The target is a lipopolysaccharide-assembly protein with the sequence: MGWAGLRGWLPVGLALGLLTGCGYYSFTGAAIPSHLNTIAIPLAEDNSLSTVTGLDETLTQFLVERFVNQTRLSLEPAEADADAVLQARIQRYQNAPTSVSGDEVATRNRVTLTVAVVYTDQVNDAVLLERTFTGFGEYDPVAEGLDGERVAAVTALEDIADDIFTAATSNW

The starting design is a 71-residue minibinder: DEFLERKKKEYYRLKEKFREEFKDEIDEEYEKILKEYDEMAEKNPENFPEAIVLLILLFMRLKKLIKERKQ

This is the structural model for those sequences.
Amino acid sequence: MGWAGLRGWLPVGLALGLLTGCGYYSFTGAAIPSHLNTIAIPLAEDNSLSTVTGLDETLTQFLVERFVNQTRLSLEPAEADADAVLQARIQRYQNAPTSVSGDEVATRNRVTLTVAVVYTDQVNDAVLLERTFTGFGEYDPVAEGLDGERVAAVTALEDIADDIFTAATSNW
Amino acid sequence: DEFLERKKKEYYRLKEKFREEFKDEIDEEYEKILKEYDEMAEKNPENFPEAIVLLILLFMRLKKLIKERKQ
């Protein structure tokens, strides 16, 4: 797949598409039910046993950023007053080597996070989305240490937030 | 444009809700933070979406701290 297979006359078109990122934005505009005008995104619950601090705030920030910038929904901090509620719960945090066989010195670690989401329409009293999401980030535990672990966790949460946002704004 | 006008109105509505909910908790440190958010947003209207995000995070952080202190 690639430029050589489809293109000759369209390199400008592909470059413009890639530069604008239009696939992501076109996906966000189509899927919010017209009766929903406000959303509450309460602080994510952190039910993991992780010692990495701030995962709840980081996930919530990533979700709020997406909804504020890419939807018409207005934020409503009073959950009871919102048309929709997006509640996330961090359920698991795992930090494990990805490979240890054959080489006892250099390994990569993978931080894996699992987040459960319930997205509720309070106007129609319906659950719009109830799903678990998994994401990961990797780091070099020797070279990067605790800072690397934190960056890997943030990477995982960013990917999870993208998946949550896509699922919440998908046209189904 | 119309999007940024809505975000400006949203920011000030949320700030009013923040002050009302936390009127007993807001001290000089929080007032300084809110002033900084106002200044950032008023400097360039394109900053209102970011100002909303920062204000919501401040809202959540204060709510969490209050809950932890009462437990």

The site combines a helical face of the target, running from D56 to N69, with two loop segments, I41 to L43 and L73 to A78. The binder lays helix 1 mainly along the second of these, while helix 3 crosses the helical face and reaches both loops. All structures and effects on binding described here are computed predictions, not measurements. Each variant is made from, and compared with, the best design so far, called the incumbent.

## Variant 1: position 52

The first edit is I to F at position 52, in helix 3, where the isoleucine rests against the target's V68. Predicted affinity is far lower, and the binder can no longer be placed with confidence. A rigid aromatic ring is probably too bulky for this spot.

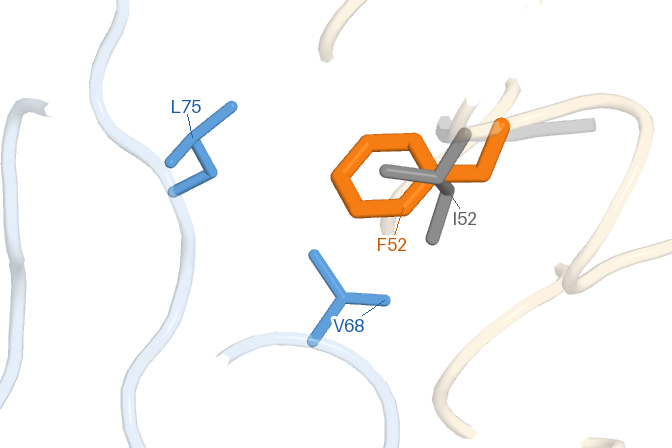
I to F at position 52 beside target V68 and L75, with the old side chain gray, the new one orange and target residues blue. These views use one predicted model apiece and draw its polar contacts as dashes; the text counts only contacts that most of the models share.

## Variant 2: position 14

In helix 1, the binder's L14 lies against target L75 and P77. With L to R at position 14, the variant scores far below the incumbent. No reliable pose emerges, plausibly because a charged group is costly to bury between nonpolar side chains.

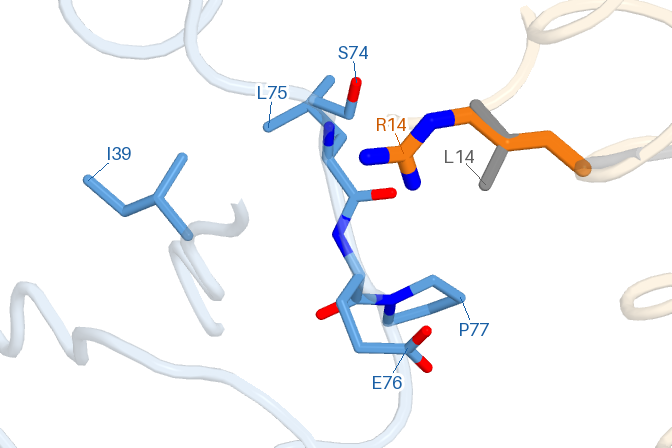
L to R at position 14, overlaid on the incumbent's pose, with target I39 and S74 to P77.

## Variant 3: position 17

K to G at position 17 removes a helix 1 side chain that forms a salt bridge with target E76 and leans on P77. The edit is predicted to be neutral. Glycine makes no lasting contact and the pose shifts, so the lysine's interactions appear dispensable here. The incumbent keeps K17.

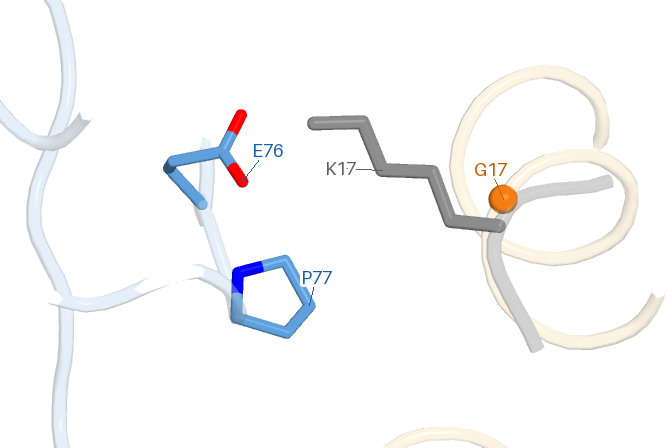
K to G at position 17, with target E76 and P77.

## Variant 4: position 61

The binder's R61, in helix 3, pairs with target E57. After R to Q at position 61, predicted affinity is about the same, and the edit is set aside. The glutamine finds no steady partner. Exposed salt bridges often contribute little because water competes for both charges, which may be the case here.

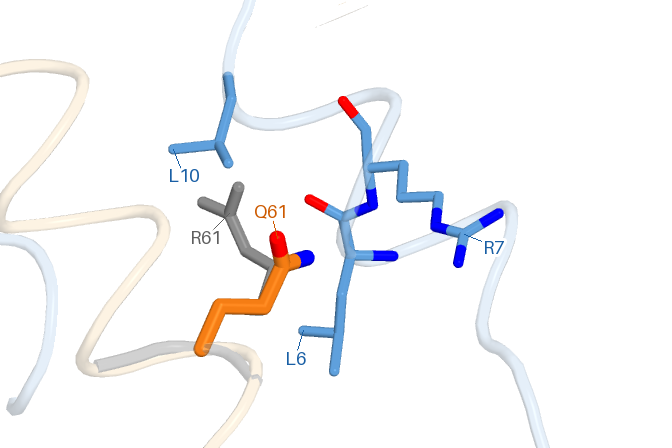
R to Q at position 61, with the old binder overlaid on the new pose and target L6, R7 and L10 drawn.

## Variant 5: position 53

V to A at position 53 trims a helix 3 residue that sits against target E65 and V68. Predicted affinity decreases. The alanine only grazes target V64 and E65, suggesting that valine's extra methyl groups are needed to close the gap between the helices.

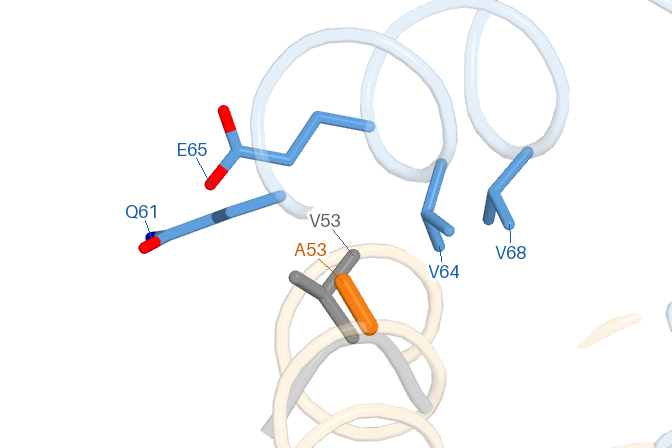
V to A at position 53, facing target Q61, V64, E65 and V68.

## Variant 6: position 49

Earlier in helix 3, the binder's P49 just brushes target V68 and N69. The edit, P to Q at position 49, is predicted to be deleterious. Yet the glutamine packs against V68 and hydrogen bonds to N69, in a shifted pose. These contacts do not explain the loss; perhaps proline helps set the local backbone geometry.

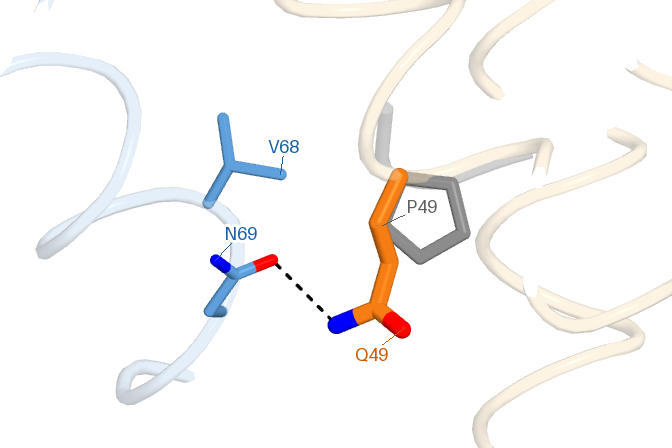
P to Q at position 49, next to target V68 and N69.

## Variant 7: position 14

L to K at position 14 again replaces the leucine that touches target L75 and P77. Predicted affinity decreases sharply, and no trustworthy complex is modelled. Lysine is slimmer than arginine but fares similarly, which points to charge on this nonpolar patch as the shared problem.

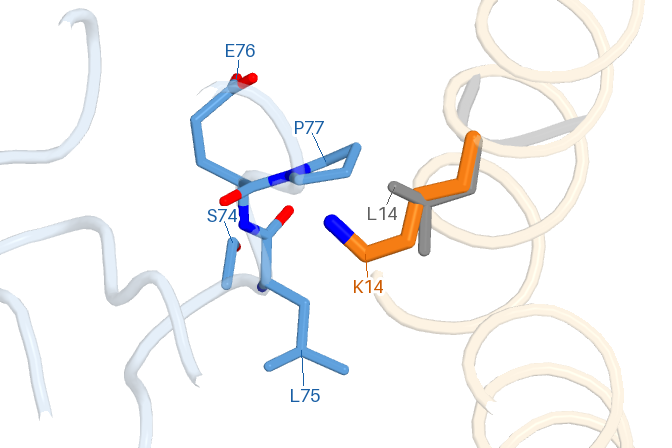
L to K at position 14, overlaid on the incumbent's pose, with target S74 to P77.

## Variant 8: position 14

L to I at position 14 exchanges that same leucine, against target L75 and P77, for its isomer. This variant scores above the starting design and becomes the incumbent.

The isoleucine rests on target P77 and the pose shifts. The binder's K17 now packs against target E76 and gains a salt bridge to D81, while binder I56 reaches P77. Branching closer to the backbone probably lets the binder settle more snugly on the loop while keeping this position nonpolar.

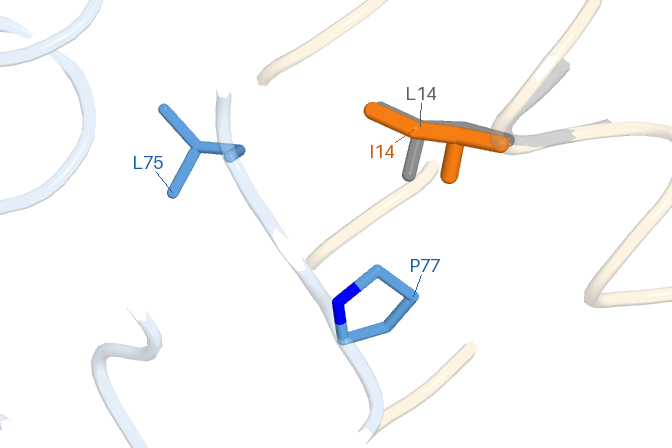
L to I at position 14, with target L75 and P77.

## Variant 9: position 59

F to W at position 59 enlarges the helix 3 ring that covers target P77. Predicted affinity is essentially unchanged, so F59 stays. Tryptophan covers the same proline, but the binder loses K17's contact with it and a hydrogen bond from K63 to its backbone. The larger ring seems to bring no net advantage.

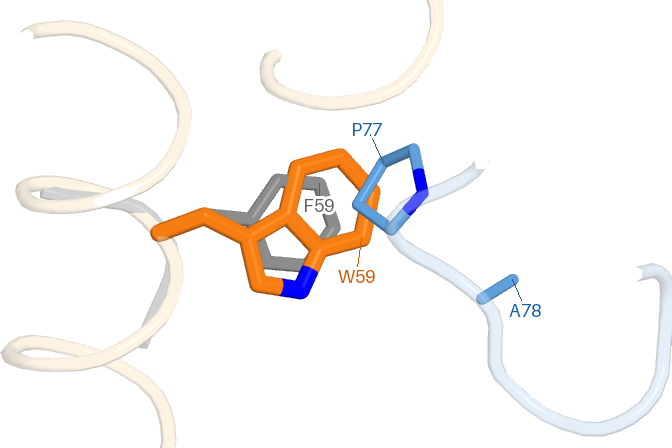
F to W at position 59, near target P77 and A78.

## Variant 10: position 10

The binder's E10, in helix 1, touches target S74 and hydrogen bonds to the backbone of L75. Reversing its charge, E to K at position 10, is predicted to be strongly deleterious. The binder's placement becomes uncertain. A carboxylate can accept a hydrogen bond from a backbone NH and lysine cannot, so an anchor has likely been lost.

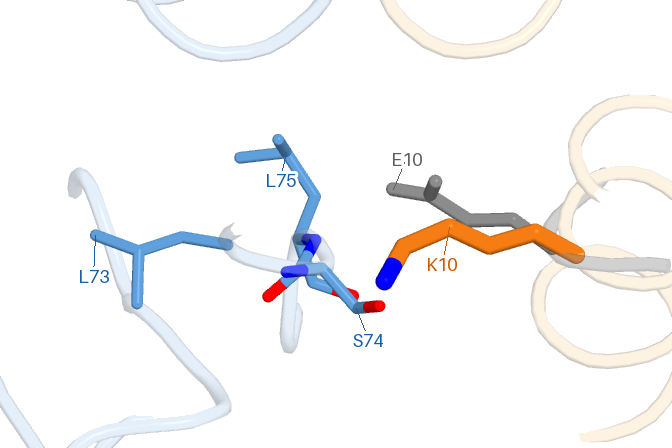
E to K at position 10, overlaid on the incumbent's pose, with target L73, S74 and L75.

## Variant 11: position 64

K to R at position 64 keeps the positive charge that pairs with target D56, late in helix 3. The variant scores about level with the incumbent and is not kept. Arginine bridges to both target D56 and E57 and touches L43, but the cost of ordering and desolvating it may offset those additions.

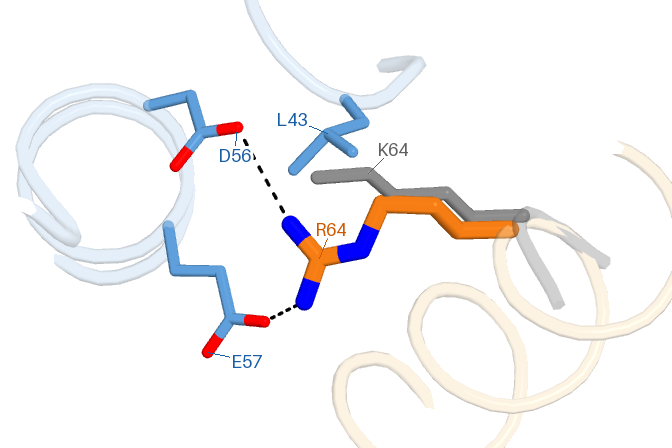
K to R at position 64, with target L43, D56 and E57.

## Variant 12: position 57

Midway along helix 3, the binder's L57 lies against target Q61. L to I at position 57 is predicted to be neutral, and leucine is retained. Isoleucine touches target T60 as well as Q61, while binder M60 loses contact with target P42. Either isomer appears to fill this space adequately.

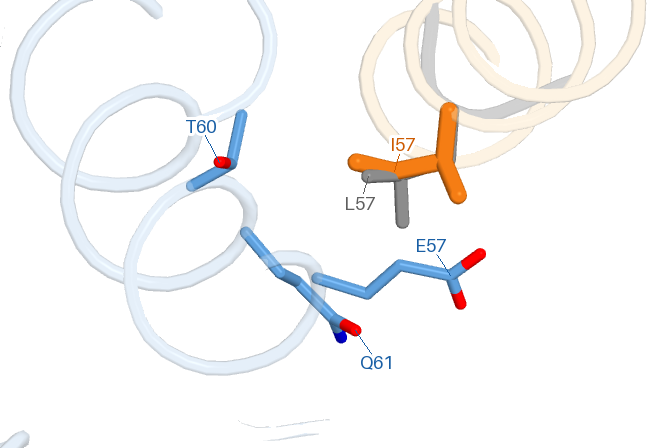
L to I at position 57, facing target E57, T60 and Q61.

## Variant 13: position 57

L to A at position 57 cuts the side chain on target Q61 back to a methyl group. Predicted affinity is lower. Alanine scarcely reaches Q61, and the pose moves. Taken with the isoleucine result, this suggests that nonpolar bulk matters more here than exact shape.

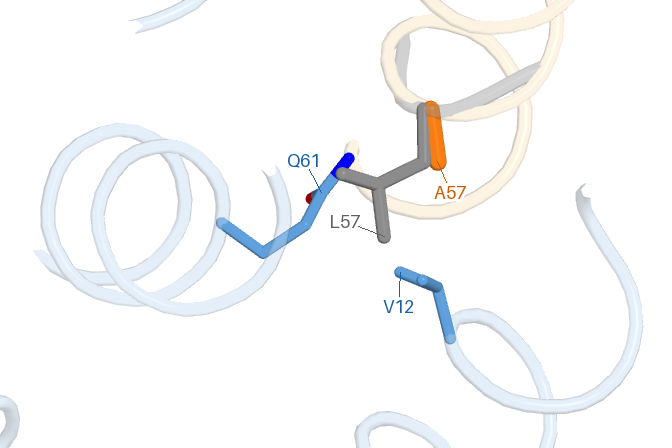
L to A at position 57, with the old binder overlaid on the new pose and target V12 and Q61 drawn.

## Variant 14: position 10

E to Y at position 10 puts an uncharged ring in place of the glutamate that meets target S74 and the L75 backbone. The variant scores far below the incumbent, with no dependable pose. Lysine's positive charge is therefore unlikely to be the whole story, since both replacements remove the carboxylate.

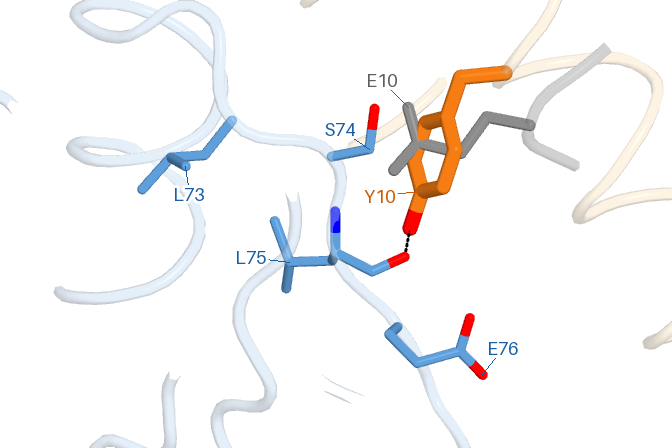
E to Y at position 10, overlaid on the incumbent's pose, with target L73 to E76.

## Variant 15: position 63

In the incumbent, K63 of helix 3 hydrogen bonds to the backbone of target P77. With K to H at position 63, predicted affinity decreases. The shorter histidine holds no steady contact with the target. Losing the bond may contribute, but variant 9 loses it without penalty, so the contacts do not fully explain this result.

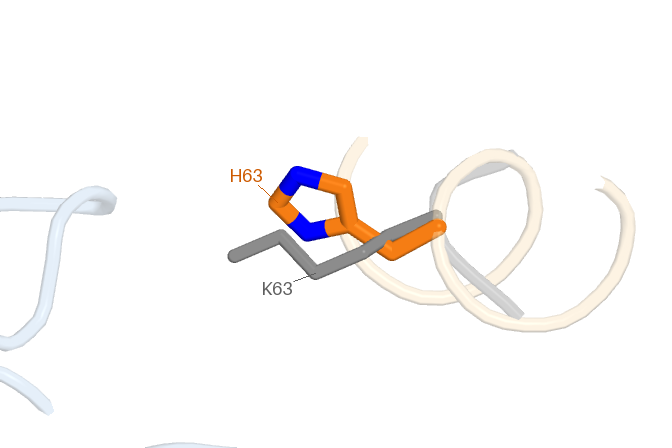
K to H at position 63, with the old binder overlaid on the new pose and no target residue near enough to draw.

## Variant 16: position 60

M to H at position 60 changes the helix 3 residue nestled against target P42, L43 and T60. Predicted affinity is higher, and this variant, which also carries I14, becomes the incumbent.

Histidine keeps the contacts with P42 and L43 and adds a hydrogen bond to the backbone of target I41. Binder L57 now touches target T60, and binder I52 reaches target L75, though the bond from K63 to target P77 is lost. The likely advantage is that an imidazole ring can pack against the loop while also satisfying a polar backbone group, which methionine does poorly.

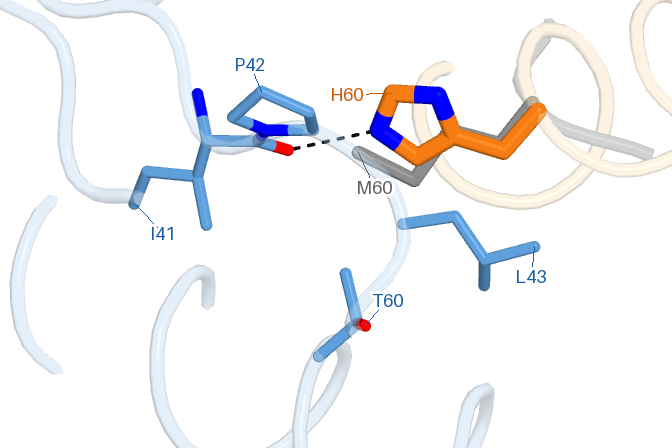
M to H at position 60, with target I41, P42, L43 and T60.

## Variant 17: position 61

R to G at position 61 removes the side chain that lies against target E57 and forms a salt bridge with it. Predicted affinity hardly changes, and the incumbent stands. Glycine has no steady contact with the target, which supports the inference from glutamine that this ion pair contributes little.

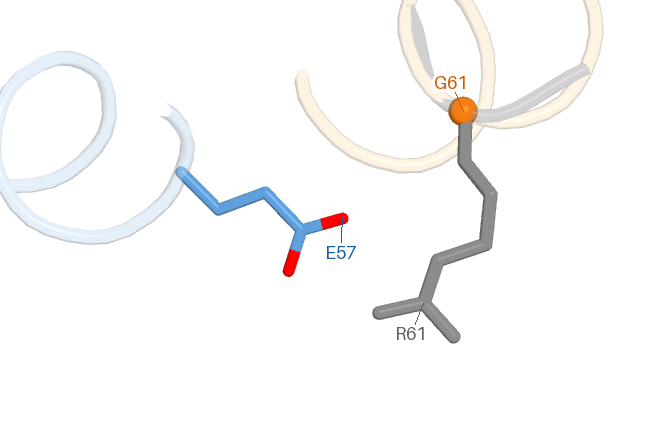
R to G at position 61, with target E57.

## The resulting design

The best design carries L to I at position 14 and M to H at position 60. Its predicted affinity is far higher than that of the starting design, and its interface is modelled with confidence.

Its sequence is: DEFLERKKKEYYRIKEKFREEFKDEIDEEYEKILKEYDEMAEKNPENFPEAIVLLILLFHRLKKLIKERKQ

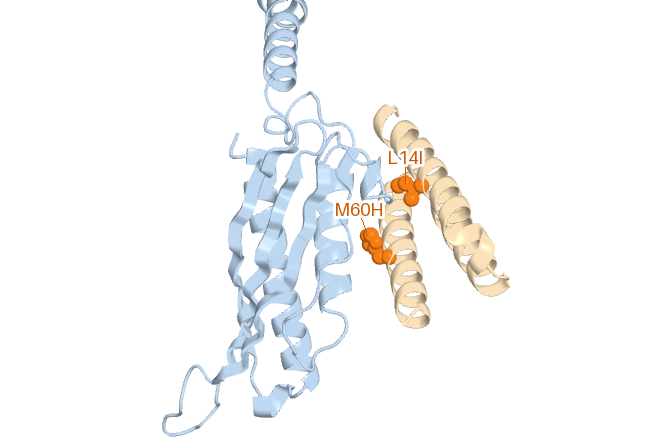
The final complex, with the target pale blue, the binder pale orange and the edited side chains, I14 and H60, as orange spheres.

## What this target wants

The predictions favor a binder that combines close nonpolar packing with hydrogen bonds to the backbone of the target's loops. On helix 1, that means glutamate at position 10 for the backbone of target L75, and an aliphatic side chain at position 14 against L75 and P77, with isoleucine preferred to leucine. On helix 3, they favor histidine at position 60 for the target's I41 to L43 loop, isoleucine at 52, valine at 53, and leucine or isoleucine at 57. Binder I56 sits among target V64, L75 and P77, though no variant tests it.

There is more latitude elsewhere. Position 59 accepts phenylalanine or tryptophan, and position 64 lysine or arginine. The salt bridge from position 61 appears dispensable, as does the one from position 17 in the starting design.

The predictions argue most strongly against a positive charge at position 14, lysine or tyrosine at 10, and phenylalanine at 52. They also disfavor shrinking 53 or 57 to alanine and, for less clear reasons, replacing the binder's P49 with glutamine or its K63 with histidine.